# Fitting a helical minibinder to RsbW

The site on the serine/threonine-protein kinase RsbW from Microbacterium posed a problem of mixed chemistry. Its helices displayed leucine, methionine and valine close to glutamate and arginine, so a binder had to cover nonpolar surface while leaving the charges either paired or in water.

Target sequence: MNTPSQPSPAEHVAAIRCPPDSVEDAHNFVEAVWEEHPDVVATDRMAMELVLSELVSNIIQNNPKRDVLCDVVVTVDNLELRLRTSDTGIAMIAKAGAGVMPEDTAESGRGLALIEMVTRSMDYRREQDRNVWLAVIDRSS

Starting minibinder, 66 residues: MSREEILERFFKALVEEYEEEKGNMPEEKRKEFEELIKLFDIAKRSGNIEELIDVIYDMFLILFGN

A model of the two together, with the target as the first chain:
Amino acid sequence: MNTPSQPSPAEHVAAIRCPPDSVEDAHNFVEAVWEEHPDVVATDRMAMELVLSELVSNIIQNNPKRDVLCDVVVTVDNLELRLRTSDTGIAMIAKAGAGVMPEDTAESGRGLALIEMVTRSMDYRREQDRNVWLAVIDRSS
Amino acid sequence: MSREEILERFFKALVEEYEEEKGNMPEEKRKEFEELIKLFDIAKRSGNIEELIDVIYDMFLILFGN
Repeated sequence: MNTPSQPSPAEHVAAIRCPPDSVEDAHNFVEAVWEEHPDVVATDRMAMELVLSELVSNIIQNNPKRDVLCDVVVTVDNLELRLRTSDTGIAMIAKAGAGVMPEDTAESGRGLALIEMVTRSMDYRREQDRNVWLAVIDRSS
Repeated sequence: MSREEILERFFKALVEEYEEEKGNMPEEKRKEFEELIKLFDIAKRSGNIEELIDVIYDMFLILFGN
């Protein structure tokens, strides 16, 4: 009955409530994740933090008069990092079009391109009144 | 952590990678990267977030885009 023992990806879970939580609270969570995975190289860490920052910023900006709960799951594997977010905000497809991350203000025009460059994939889905994002980053080492 | 602080940490990580790889880089790319280091500092002093992102994009492309 026991599943054979094998290394599993480590999952780290947080709930971020906006308000009063912010992008800073999301980054504090991820900093704690890196403490448990000292072998993740700095550029991979920063790629994850950039993606998370943009996702949380967009949630806050798109829901200025609404409380939003965002569940964040970070998964660390030998070959990849995964970031899954699930938020109760308004549907992102209405603003961004299917399958693309909404652009921030004009000042982040290159931000989306950088995110696409550092991720293997970035997927969006609307499920049961939640926006669900899945970002996958290949580890450099 | 602010967007500027996140970008600055990414910048520092890219510079560390560059220092490890610069001996294997063509001289043209090394000079281009080092010019981007200077541009990052200028953009940071002026608070120009869009320019910070543009510089980081180009630095990343030099190191990982080929």

All structures and outcomes here were computed, with a predicted interface rather than an experiment deciding each comparison.

At the start, binder helix 1 lay against the target's T43, M46 and L50, and helix 3 against its R110, L114 and M117. Each step made substitutions in the running best and was compared with it.

## 1. L14A and I49T

Binder L14, in helix 1, grazed target T43, while I49, in helix 3, had no consistent partner. Shrinking them to alanine and threonine was expected to hurt, and the starting design was kept. The variant could not be placed reliably on the target, and the sparse original contacts did not explain why.

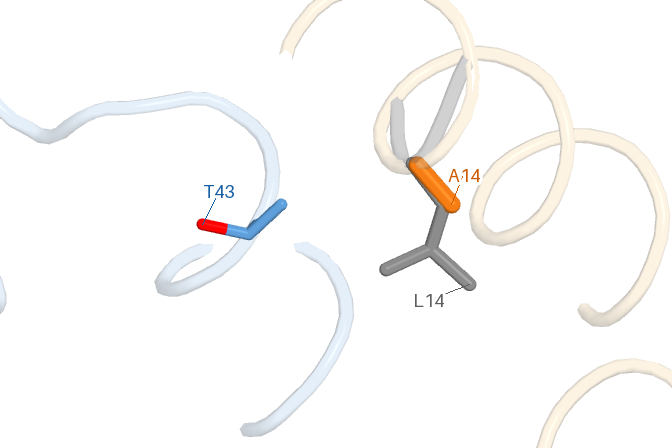
L14A near target T43, overlaid on the earlier pose, with the old side chain gray, the new one orange and the target blue. In every panel, a dashed line is a polar contact in that particular model; the text counts only contacts that most of the models share.

## 2. I6H and L14N

In binder helix 1, I6 brushed target V23, L50 and S53, and L14 brushed T43. With polar residues at both positions, the design was predicted to bind worse and was dropped. No dependable pose emerged. Losing nonpolar surface may have weakened either the interface or the binder's own fold.

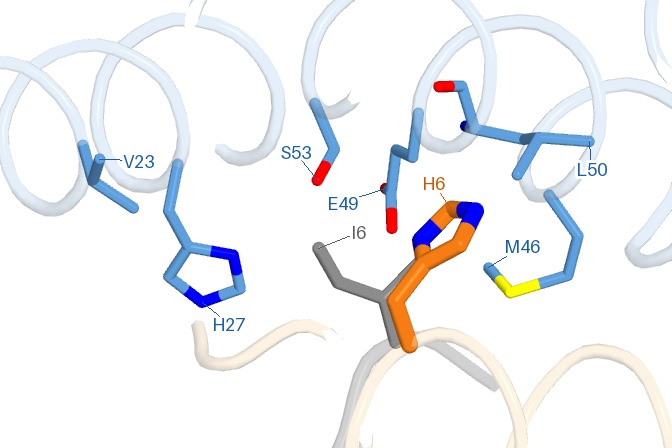
I6H among target V23, H27, M46, E49, L50 and S53.

## 3. F60Y and G65H

Binder F60, in helix 3, rested on target M117 and V118, whereas G65, near the helix end, made no lasting contact. The pair was computed to be strongly favorable and became the running best.

Y60 kept both partners, and H65 added packing against target M117. Binder F10 gained target A47, and binder E50 formed a salt bridge with target R110, although binder R9 lost its bridge to E49 and Y57 left R110. Fuller coverage of the methionine plausibly helped, but neither substitution was tested alone.

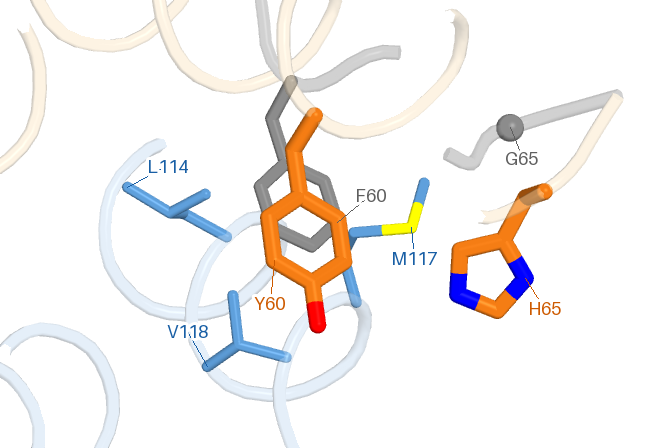
F60Y and G65H beside target L114, M117 and V118.

## 4. R9I and I53T

Binder R9 formed a salt bridge with target E31 and leaned on M46, while binder I53 covered target R110, G111 and L114. Predicted binding became far worse, so both substitutions were discarded. The variant had no trustworthy pose. Isoleucine could not replace the charge pair, and threonine offered less nonpolar surface, so either might have been costly.

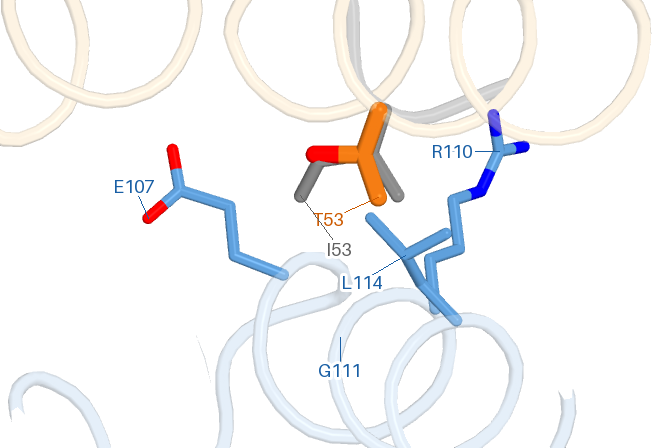
I53T overlaid on the earlier pose, with target E107, R110, G111 and L114.

## 5. L7E and L14M

Binder L7 lightly touched target L50 and L114, and binder L14 now sat against target T43. These helix 1 substitutions were expected to hurt greatly and were not kept. The new contacts were uncertain, but a carboxylate near two leucines might have had to shed water without compensation.

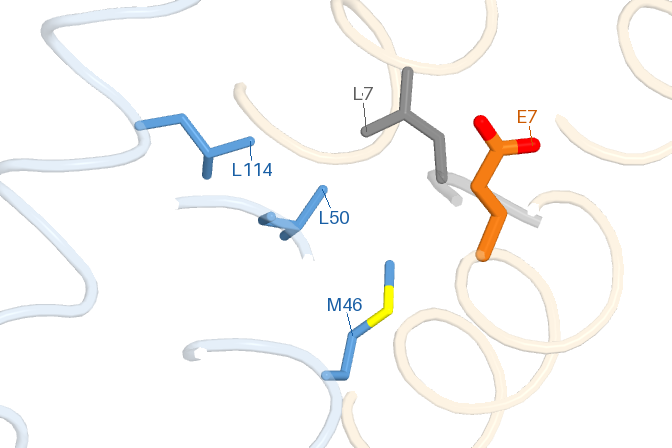
L7E near target M46, L50 and L114.

## 6. E50Q and Y57P

In helix 3, binder E50 touched target A106 and paired with R110, while binder Y57 spread over target A113, L114 and M117. The change was computed to be strongly unfavorable, and the running best stood. No reliable complex was obtained. Proline removed an aromatic ring and probably disturbed the helix, since it lacks a backbone hydrogen bond donor. The effect of neutralizing E50 could not be separated from this.

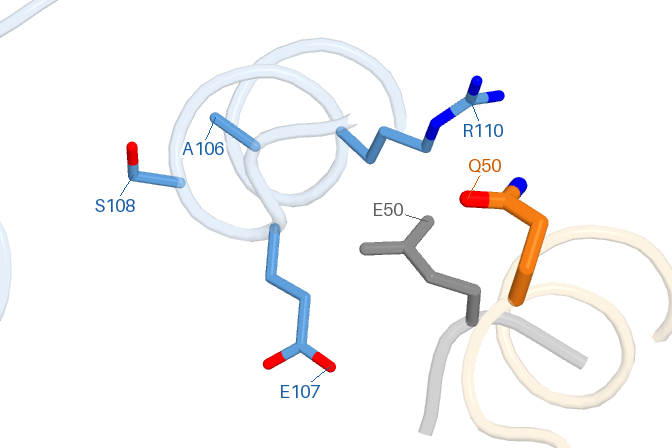
E50Q beside target A106, E107, S108 and R110.

## 7. E21D and I56V

Binder E21, in helix 1, had no regular target partner, and I56, in helix 3, pressed on target L114. Shortening each by one carbon gave a design predicted to bind worse, which was set aside. V56 still reached L114, and binder R9 even regained its bridge to target E49. The contacts therefore did not explain the loss, though valine may have packed less snugly.

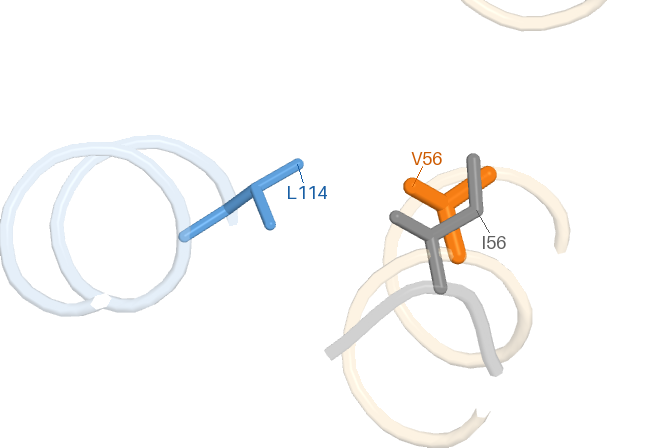
I56V against target L114.

## 8. R9M and Y60H

Binder R9 engaged target E31 and M46, and binder Y60 covered target M117 and V118. Replacing both was expected to hurt badly, leaving the running best unchanged. The variant's placement was unresolved. Methionine gave up the positive charge, and histidine offered a smaller, more polar ring to a nonpolar patch, both plausible costs.

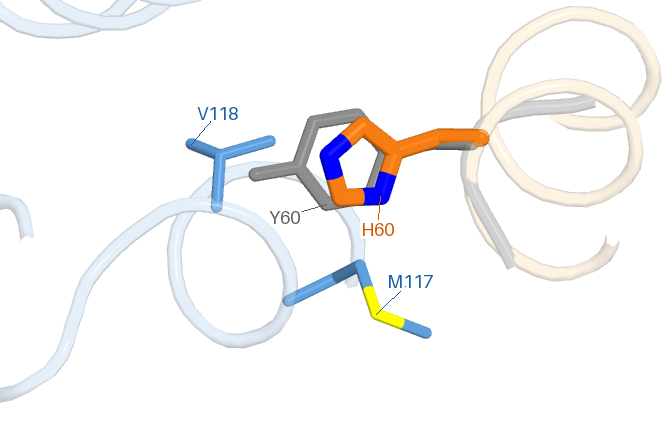
Y60H overlaid on the earlier pose, with target M117 and V118.

## 9. E50V and I53M

Binder E50 contacted target A106 and bridged to R110, and one turn along helix 3, I53 lay on target R110, G111 and L114. This variant was predicted to bind far better and became the running best.

V50 packed against target A106, E107 and R110, and M53 against R110 and L114. The salt bridge from position 50 was thus dispensable in this combination. Glutamate and arginine have hydrocarbon stems beneath their charged tips, and the nonpolar pair may have fitted those stems well.

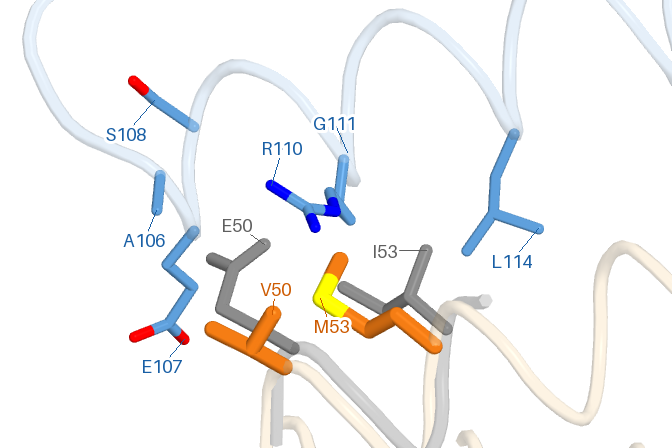
E50V and I53M with target A106, E107, R110 and L114.

## 10. V50E and M53A

Binder V50 lay across target A106, E107 and R110, and binder M53 across R110 and L114. Restoring glutamate while trimming methionine to alanine was computed to be strongly unfavorable, so V50 and M53 stayed.

E50 touched target R110 without a salt bridge, and A53 scarcely reached it. Target E107 also lost a salt bridge with binder R3 and packing with binder I49. The whole patch appeared to have loosened.

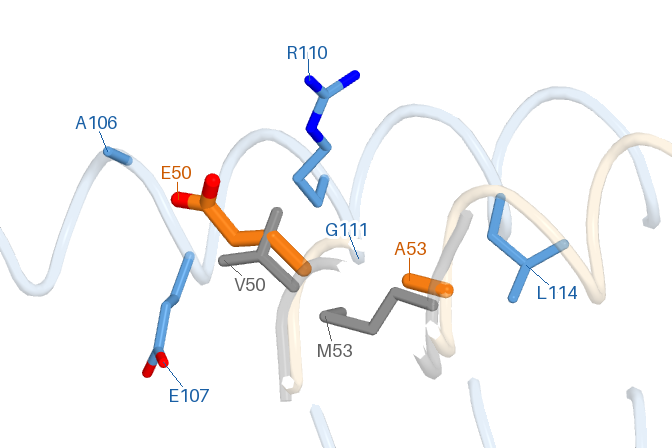
V50E and M53A with target A106, E107, R110 and L114.

## 11. I6L and L61G

Binder I6 now packed against target L50, and binder L61, in helix 3, against target M117. The substitutions were expected to help, and both were carried forward.

L6 reached target M46 and E49 as well as L50. G61 hardly touched target M117, but binder H65 gained packing on that residue and a hydrogen bond to its backbone. Leucine's different branching may have suited the site, or glycine may have made room for the histidine.

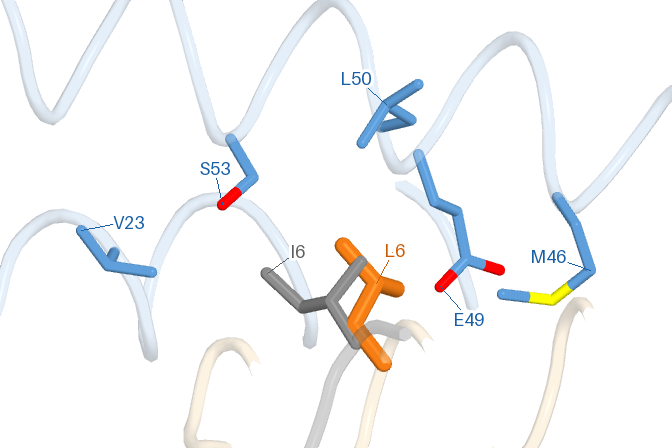
I6L among target V23, M46, E49, L50 and S53.

## 12. L6S and L7Y

Binder L6 covered target M46, E49 and L50, while its neighbor L7 only skimmed target L114. The resulting design was predicted to bind far worse and was dropped.

S6 made only a faint contact with target S53. Y7 packed against target L50 and L114 and hydrogen bonded to target E54, while binder H65 lost its backbone hydrogen bond. The tyrosine's new contacts apparently could not offset the losses.

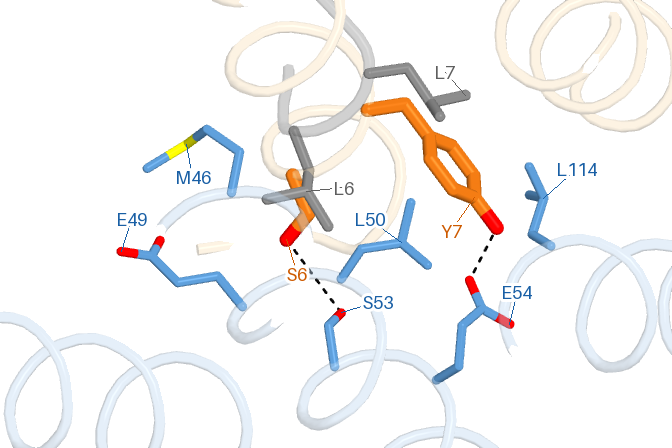
L6S and L7Y with target M46, L50, S53, E54 and L114.

## 13. F10M and L14T

From helix 1, binder F10 spanned target M46, A47, L50 and V118, and L14 just reached target T43. This pair was computed to be highly unfavorable and was not retained.

M10 held only M46 and L50, and binder L6 lost target M46, although binder Y60 gained a hydrogen bond to the backbone of target T43. A flexible chain probably could not fill the space between target helices as the ring had.

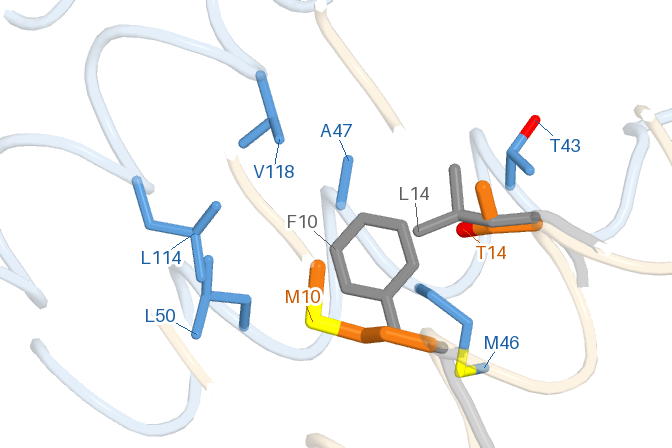
F10M and L14T with target T43, M46, A47, L50 and V118.

## 14. M1R and H65M

Binder M1, in the terminal loop, rested on target H27 and used its backbone to hydrogen bond to E24. Binder H65 packed against target M117 and bonded to its backbone. Changing both ends was expected to hurt, and the running best remained.

R1 found no stable partner, and M65 only grazed M117. Binder L6 gained target H27, while binder V50 lost target R110. Weaker anchoring at either end could have explained the result.

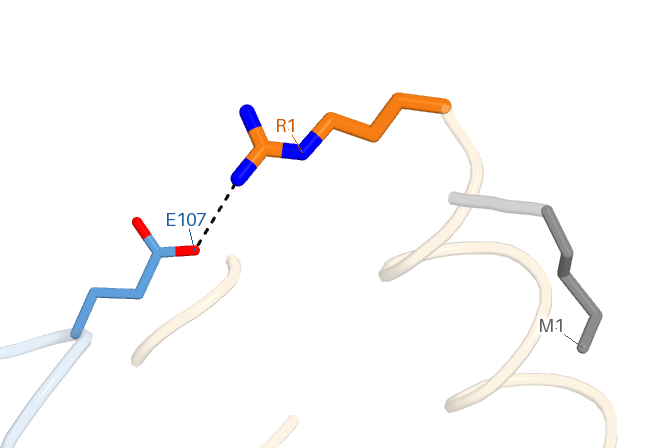
M1R with target E107, the old binder overlaid on the new pose.

## 15. L6Y and M53E

Binder L6 sat on target M46, E49 and L50, and binder M53 on target R110 and L114. Predicted binding fell sharply, so neither substitution was kept.

Y6 retained those partners and hydrogen bonded to the backbone of target M46 and L50. E53 packed against target G109, R110 and L114 and bonded to the R110 backbone, but lay close to the like charge of target E54. Binder R3 and I49 lost target E107, and binder F10 lost A47. Repulsion, perhaps with crowding by tyrosine, seemed to outweigh the added hydrogen bonds.

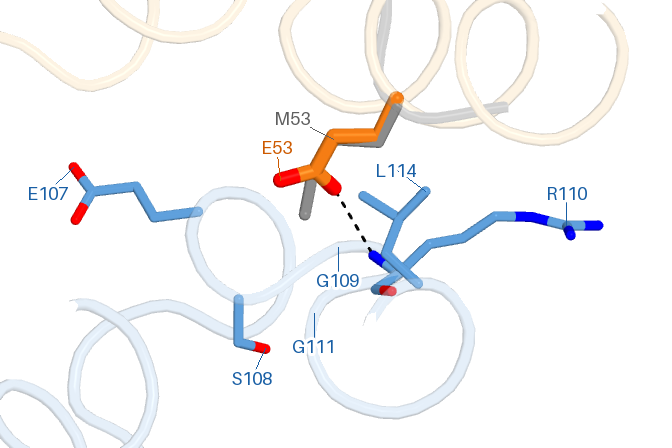
M53E beside target E107, G109, R110 and L114.

## 16. F10K and I56L

Binder F10 contacted target M46, A47, L50 and V118, and binder I56 contacted target L114. The combination was expected to hurt severely and was discarded. No credible pose remained. Placing lysine's charge among nonpolar residues was a likely cost, although reshaping position 56 may have contributed.

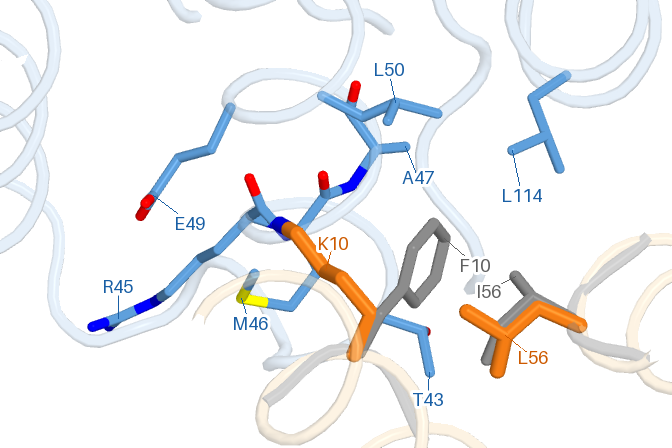
F10K and I56L overlaid on the earlier pose, with target M46, A47, L50 and L114.

## 17. F10L and L14T

Binder F10 linked target M46, A47 and L50 with V118, while binder L14 lay at the edge of target T43. This design was predicted to bind far worse and was set aside.

L10 kept only target M46, which binder L6 lost. As in step 13, a nonpolar replacement seemed to lack the ring's reach, but both variants also carried L14T, so its share remained unknown.

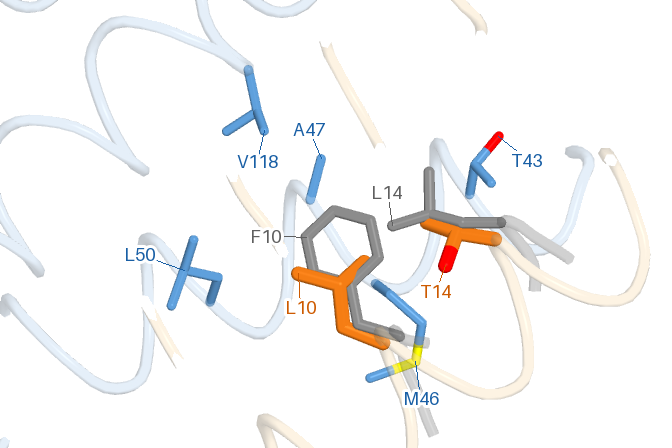
F10L and L14T with target T43, M46, A47, L50 and V118.

## 18. D54E and Y60H

In helix 3, binder D54 packed and paired with target R110, and Y60 lay over target M117 and V118. The substitutions were computed to be strongly unfavorable and were not adopted. The complex could not be modelled with confidence. Y60H had also appeared in step 8, which cast suspicion on it, though a longer acid might have misaligned the salt bridge.

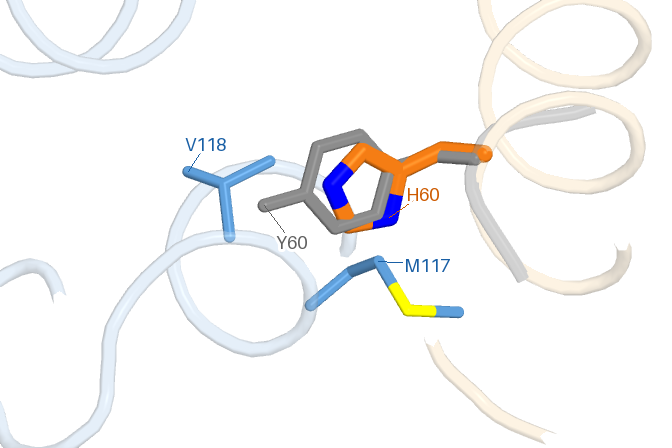
Y60H overlaid on the earlier pose, next to target M117 and V118.

## What the target wanted from a binder

The overall best was the design from step 11, carrying I6L, E50V, I53M, F60Y, L61G and G65H. It had a confidently modelled interface and was predicted to bind far better than the start.

Final sequence: MSREELLERFFKALVEEYEEEKGNMPEEKRKEFEELIKLFDIAKRSGNIVELMDVIYDMYGILFHN

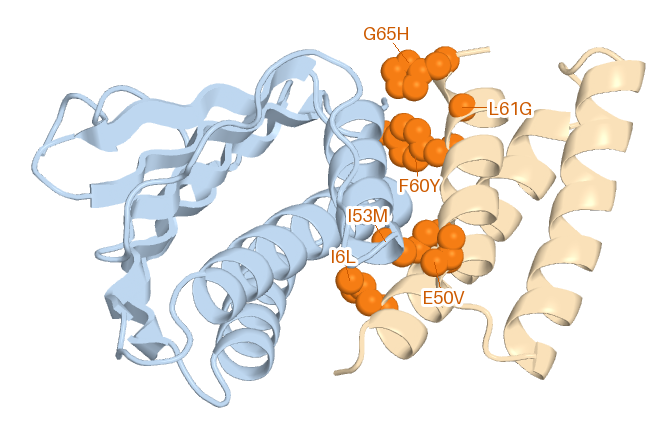
The final complex, with the target pale blue, the binder pale orange and side chains that differ from the start as orange spheres.

The predictions favored a nonpolar center built from two binder helices, although paired substitutions made each single preference an inference. On helix 1, they favored leucine at 6 and phenylalanine at 10 over target M46 and L50. On helix 3, they favored valine at 50 and methionine at 53 along target R110, isoleucine at 56 on L114, and tyrosines at 57 and 60 around M117.

Around that center, the favored design paired binder R3 with target E54 and E107, binder R9 with target E31 and E49, and binder D54 with target R110. Binder H65 bonded to the backbone of target M117.

The predictions disfavored variants with charge at binder positions 7, 10 or 53, small side chains at 6 or 53, or proline within helix 3. They also disfavored every variant that replaced binder R9, F10, L14 or Y60. Added hydrogen bonds did not rescue designs that gave up nonpolar packing.